Researcher: The surface this minibinder covers is a patch of strands and loops on a bacterial DUF7000 domain-containing protein.

Target sequence: MDTLDKDIRELRKRLTDGSIQRAYRGIVSYMARLRKEFADQRGERSVSGLYQGYFDMTYFALSSDALKERDLKLAVVFNYETFGYEVWLAARNRKVQRHYWELLSNAGYKKHRLIEPSVGTDAIVTVVLAADYSMEEEHSLTKQIGKGVTAFERDIVSFLNAVDAR

Starting binder: MTDREVARAVLRVVLKGFEEGFVGPIGLSDEELRAAFEEARGGELTDEEFERHFQMMQFIYRFTEEEARELLEELEA

Folding the sequences together gives this model.
């Protein structure tokens, strides 16, 4: 039996009552509203469009002057593997990604999870901002994510500045 | 502006990203994407035209380099 045929039959079974479709649209819609919250706070950050994804992640990127001068960015991510909201430190390209992974690793960065570059990895550092949330408390979740992103950006920029001063 | 023209510009941006080792589309702001689309197209974009390129980018950015290159070659043939 072809694995694709088996997976398609399972997908059809799971889609019968429409709950998956409603959940997926709801998550994407929330991420769009979350992106707008960050975009409305403009000034020191620019915000990318929303990348909807294909059941891997839904995300948008944030760029601030301090990170941009290093060819780094943040991404606010909904991760369909964990169903958590995360913030990632990411790089413009693989060369920058490896450079900063090595820099953070050699400098002993331990506050959040470092991810060694490999094919298919986009993040240098990941932080789970919300994992056990209720969408009935959307405004609280949005505030939690916003505070977490700001705290992470401040932390990583301060660490990088300290390393540069060494 | 035709869908073919939009697809060509988007594919050029995606292929340039592979050549430069971009870490997916996660790394580009709207301003950076607009500049890239304008360069690939050879002209400025209105906001409506940018949105149209961005919407097509959402389908194309997940292509492999080989898939993107094959489609671009087909569109330019």
């Amino acid at each position: 039996m072809d694995t694709l045929d088996k997976d398609i039959r399972e997908l059809r079974k799971r889609l019968t009552d429409g709950s998956i479709q409603r959940a997926y649209r709801g998550i994407v819609s929330y991420m769009a509203r979350l992106r707008k919250e960050f975009a409305d706070q403009r000034g020191e950050r620019s915000v990318s469009g929303l990348y909807q994804g294909y059941f891997d992640m839904t995300y948008f990127a944030l760029s601030s002057d301090a990170l941009k001068e290093r060819d780094l960015k943040l991404a606010v991510v909904f991760n369909y593997e964990t169903f958590g909201y995360e913030v990632w430190l990411a790089a413009r390209n693989r060369k920058v990604q490896r450079h900063y992974w090595e820099l953070l690793s050699n400098a002993g960065y331990k506050k959040h999870r470092l991810i060694e570059p490999s094919v298919g990895t986009d993040a240098i550092v990941t932080v789970v901002l919300a994992a056990d949330y209720s969408m009935e408390e959307e405004h609280s979740l949005t505030k939690q994510i916003g505070k977490g992103v700001t705290a992470f950006e401040r932390d990583i920029v301060s660490f990088l500045n300290a390393v540069d001063a060494r | 502006m035709t869908d073919r023209e939009v697809a060509r510009a988007v594919l050029r941006v995606v292929l340039k990203g592979f050549e430069e080792g971009f870490v997916g589309p996660i790394g580009l702001s709207d301003e950076e994407l607009r500049a890239a689309f304008e360069e690939a197209r050879g002209g400025e974009l209105t906001d409506e035209e940018f949105e149209r390129h961005f919407q097509m980018m959402q389908f194309i950015y997940r292509f492999t380099e080989e898939e993107a290159r094959e489609l671009l070659e087909e569109l330019e043939a």

Modeller: All structures and binding effects here come from prediction, not laboratory measurement. The binder meets that patch with a loop and its second and third helices.

Researcher: The first design is G21D+V23I+Y61L. In the loop, G21 and V23 form backbone hydrogen bonds with target R94 and R92, and V23 rests against target N93, R94 and D122. Y61, in helix 3, grazes target Y51, G53 and Y59. What happens?

Modeller: The trio is predicted to improve binding and becomes the running best. Both bonds survive, D21 leans on target R94, the longer I23 also reaches target A91 and Q97, and L61 settles against target Y51. Fuller packing may explain the gain, though no single change can claim it.

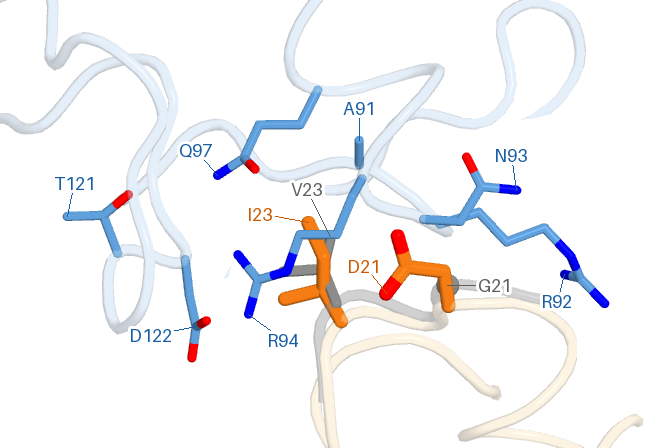
V23I and G21D near target R92, R94 and Q97, with old side chains gray, new ones orange and target residues blue. The close-ups each come from a single predicted structure, whose polar contacts are dashed; some don't hold up in repeat predictions, and the text doesn't count them.

Researcher: Next is D21L+I26V+F59K+R62Q. D21 holds target R94, and I26 lies on target Y59 and A75. In helix 3, F59 brushes target Y54, while R62 rests on it and pairs with target D56.

Modeller: The calculation strongly disfavors this and finds no reliable pose. Removing a salt bridge and shortening a hydrophobic contact could both contribute.

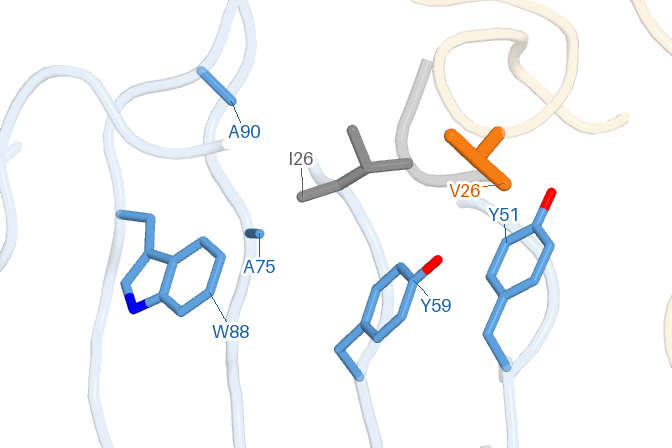
I26V overlaid on the earlier pose, near target Y59 and A75.

Researcher: What about P25G? This loop proline touches target Y51 and Y59, and its backbone bonds to Y51.

Modeller: It ranks higher and is carried forward. Glycine gives up the ring's packing but keeps the bond, perhaps letting the loop settle more comfortably.

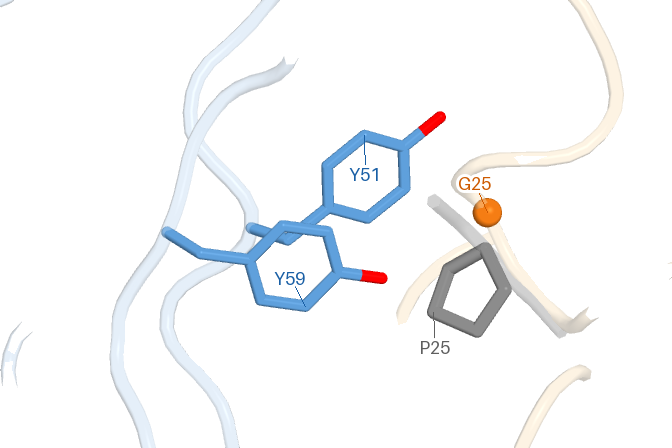
P25G beside target Y51 and Y59.

Researcher: And I23N+G25F+E32D? I23 nestles among target A91, N93, R94, Q97 and D122, G25 bonds to target Y51, and E32, in helix 2, pairs with target R92.

Modeller: These are predicted to impair binding severely, leaving the pose uncertain. Polarity at 23, bulk at 25 and shorter reach at 32 are all plausible causes.

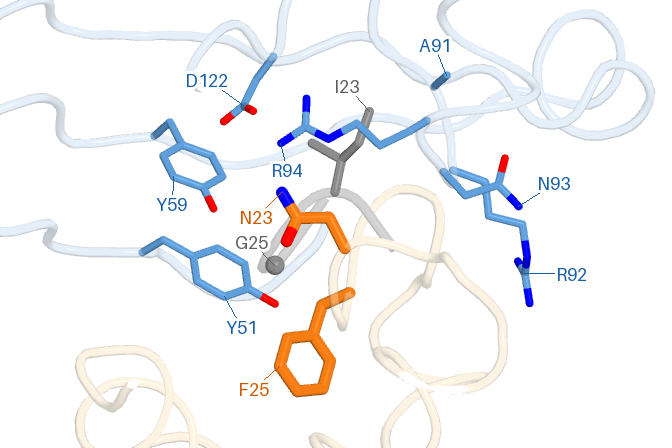
I23N and G25F overlaid on the earlier pose, near target Y51, Y59 and R92.

Researcher: How does F22D fare? The loop's F22 lies against target R92.

Modeller: It ranks far lower, without a dependable pose. In this version of the loop, an acid apparently cannot replace the ring's packing against arginine.

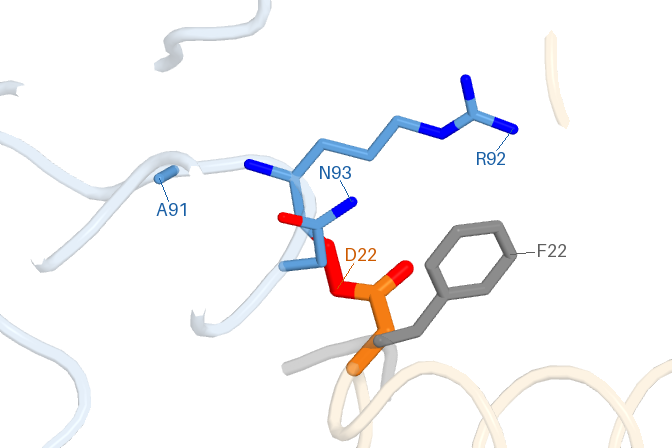
F22D beside target A91, R92 and N93.

Researcher: Consider D21G+I26G+M57F. D21 contacts target R94, I26 touches target Y59, K73 and A90, and the binder's M57, in helix 3, meets target Y51.

Modeller: The set is predicted to be very harmful, and no clear pose emerges. Stripping away I26's hydrophobic side chain is one suspect among three.

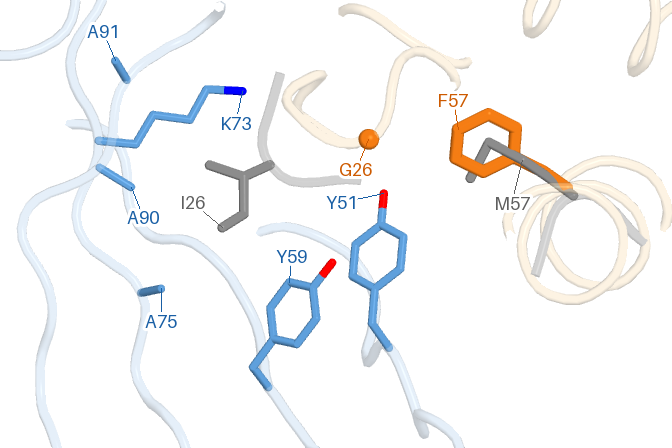
I26G and M57F overlaid on the earlier pose, near target Y51, Y59 and K73.

Researcher: Then L11A+E20N+F22D+G24L? L11, in helix 1, and G24, in the loop, have no lasting target contact. E20 skims target N93, and F22 rests on target R92.

Modeller: The calculation favors this combination, making it the running best. A11, N20 and L24 add no firm contacts, and D22 only brushes target R92 and N93. I23 now also packs against R92, and G25's backbone bond moves from target Y51 to Y59. Since F22D alone ranks far lower, its companions may reshape the loop to accommodate it.

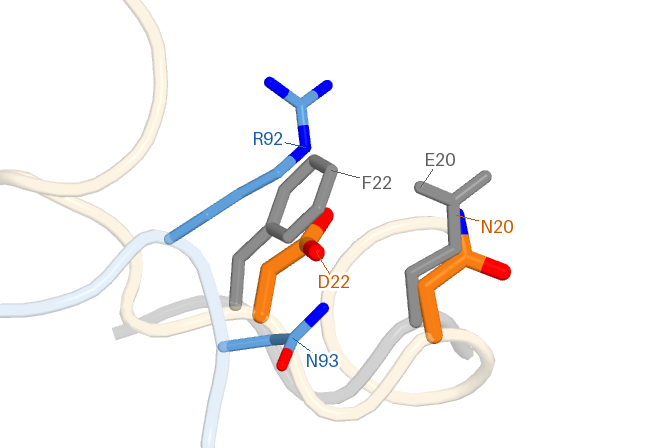
F22D and E20N near target R92 and N93.

Researcher: What of E32D alone? E32 forms a salt bridge with target R92.

Modeller: It is predicted to destabilize the complex greatly. The bridge persists, but the binder's M57 loses target Y51. The shorter acid might pull the binder out of position, so charge alone seems insufficient.

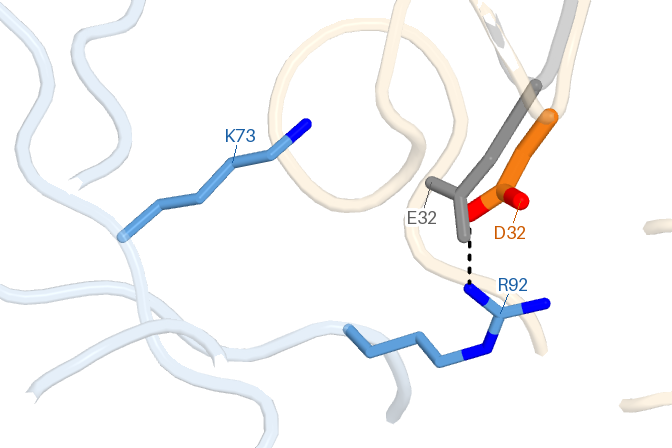
E32D near target K73 and R92.

Researcher: And G17A, in helix 1, where the glycine makes no regular target contact?

Modeller: It is predicted to be harmless but no help, and is not kept. Alanine also stays clear of the target, though I23 loses target A91.

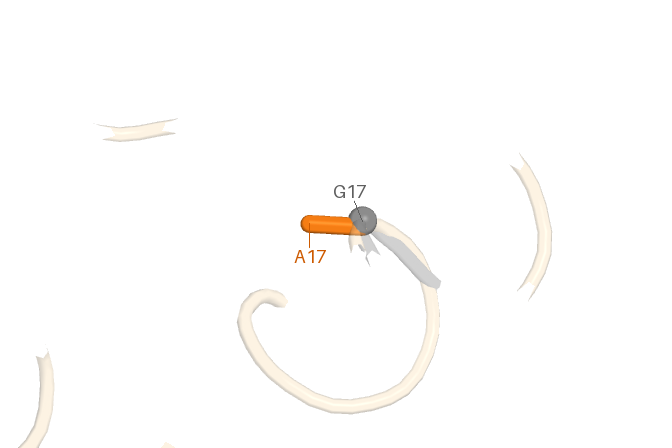
G17A, with no target residue close enough to draw.

Researcher: Now M57Y, replacing the binder methionine that lies on target Y51.

Modeller: This is predicted to stabilize the complex and joins the running best. Y57 keeps that contact, possibly with better ring-to-ring packing. Elsewhere, D22 gains a salt bridge to target R92, L28 leans on R92 too, and G25 regains its bond to target Y51.

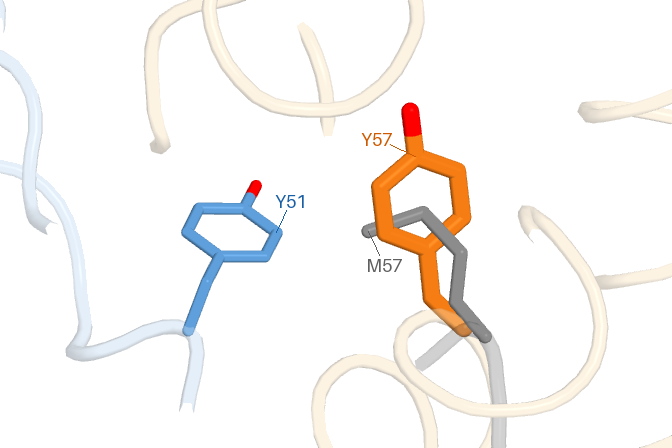
M57Y beside target Y51.

Researcher: What does D30R do? D30, in helix 2, touches target S48 and hydrogen-bonds to the backbone of target G49.

Modeller: It ranks lower and is dropped. Arginine lacks those contacts and sits near target R35, where repulsion is likely. The salt bridges from D22 to target R92 and from E32 to target K73 also disappear.

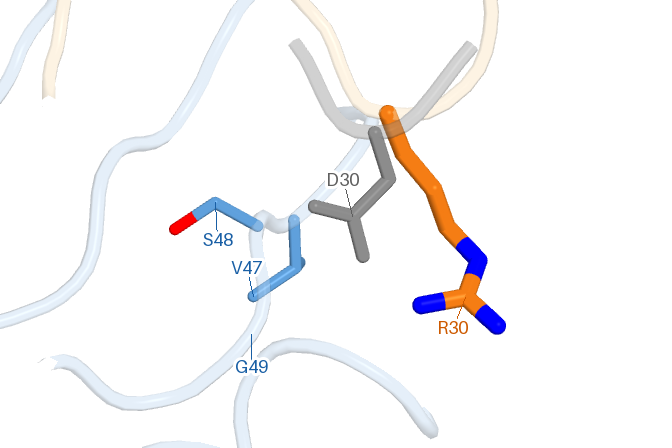
D30R near target V47, S48 and G49.

Researcher: How about L24V+S29A+E32K? In the loop, L24 grazes target Y59 and S29 grazes target K73. E32 bridges target K73 and R92.

Modeller: The calculation heavily disfavors them. V24 has no steady contact and A29 remains marginal. K32 trades both bridges for a positive charge beside target R92, the likeliest cause, although it is not isolated.

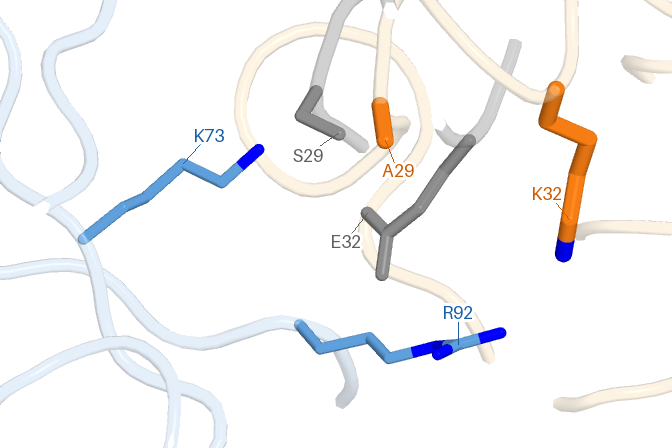
E32K and S29A near target K73 and R92.

Researcher: Take D21Y+D22W+I23L+I26W. D21 bonds to target R94, D22 pairs with target R92, I23 fits against target A91 through R94, and I26 covers target Y59, A75 and W88.

Modeller: Binding is predicted to be badly impaired, with no trustworthy pose. Three large rings may overcrowd the loop, and D22's charge is gone as well.

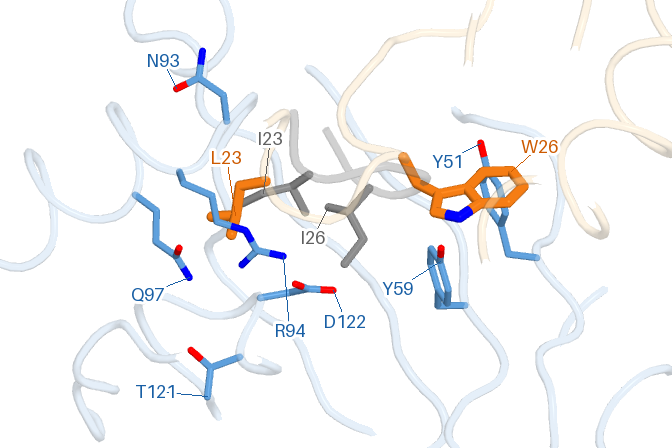
I26W and I23L overlaid on the earlier pose, near target Y59, R94 and Q97.

Researcher: And D22W+G27A+F54Q+Q58V? D22 pairs with target R92, and G27's backbone bonds to target K73. In helix 3, F54 covers target G49, L50 and Y51, while Q58 touches Y51 and bonds to the backbones of target L50 and Q52.

Modeller: This ranks much lower. W22, A27 and Q54 make only glancing contacts, and V58 still meets target Y51 but has no amide for hydrogen bonding. The combined losses probably explain the drop.

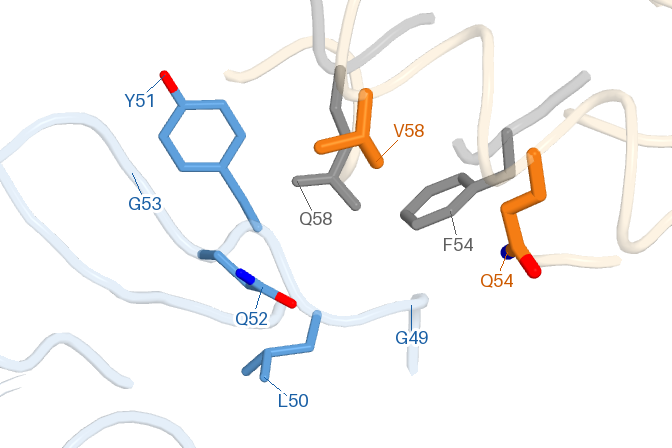
Q58V and F54Q beside target G49 through G53.

Researcher: What about L28I, where the loop leucine rests on target R92?

Modeller: It ranks about level, so L28 stays. Isoleucine makes the same contact, suggesting that either shape fits.

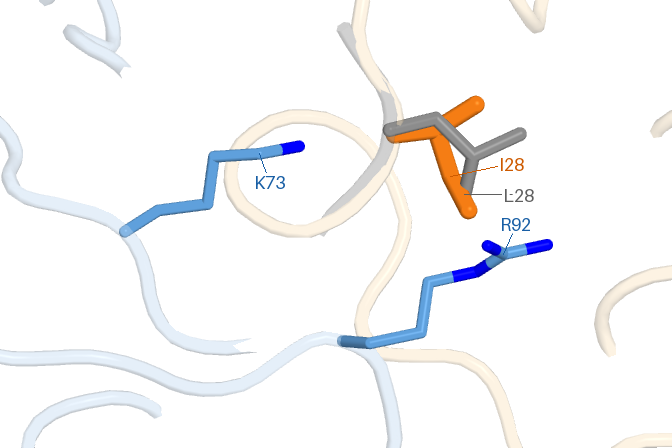
L28I near target K73 and R92.

Researcher: Then D21W+G27R+E31R+E32L? D21 and G27 bond to target R94 and K73 respectively. E31, in helix 2, skims target K68, and E32 bridges target K73 and R92.

Modeller: The group is predicted to be highly harmful, and the pose is unresolved. Removing three acids and adding two arginines probably suits this positively charged patch poorly.

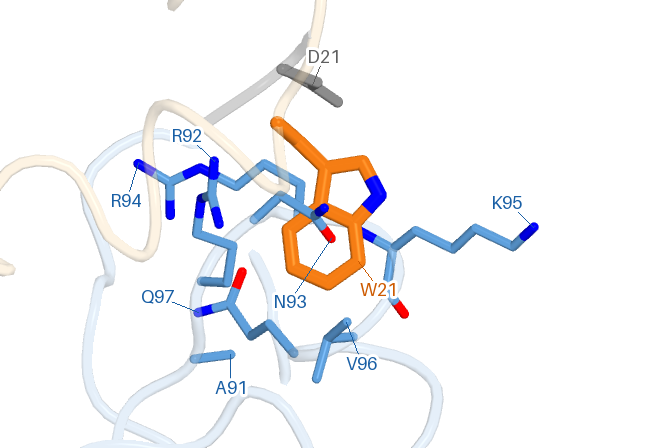
D21W overlaid on the earlier pose, near target R92, N93 and R94.

Researcher: Which design is best overall?

Modeller: The one combining G21D+V23I+Y61L, P25G, L11A+E20N+F22D+G24L and M57Y. It ranks far above the start, with a confidently predicted interface.

Final binder: MTDREVARAVARVVLKGFENDDILGIGLSDEELRAAFEEARGGELTDEEFERHFQMYQFILRFTEEEARELLEELEA

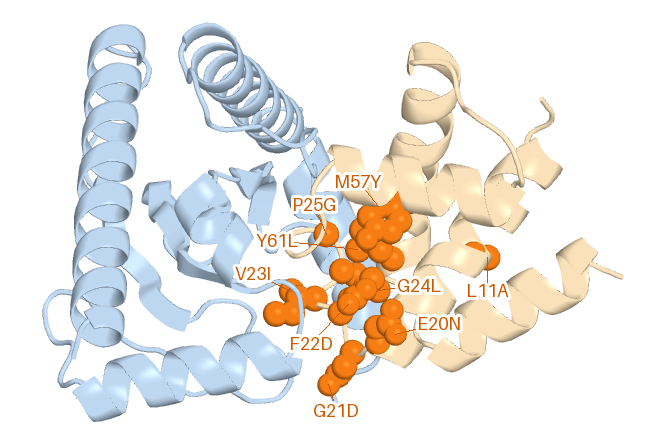
The final complex, target pale blue and binder pale orange, with changed side chains as orange spheres.

Researcher: So what does this target want from a binder?

Modeller: The predictions favor a loop whose backbone bonds to target R92 and R94, with hydrophobic I23 and I26 packed against the surface and flexible glycine at 25. They favor acids facing target K73 and R92, especially the longer glutamate at 32, and D30 by target G49. Aspartate at 22 is favored only alongside other changes. Around target Y51, the preferred design places aromatic F54 and Y57, aliphatic L61 and hydrogen-bonding Q58, while R62 pairs with target D56.

The predictions argue against arginine at 30 and a shorter acid at 32. With less certainty, because the changes come in groups, they also disfavor lysine at 32, shrinking I26, making I23 or F54 polar, and crowding the loop with large rings.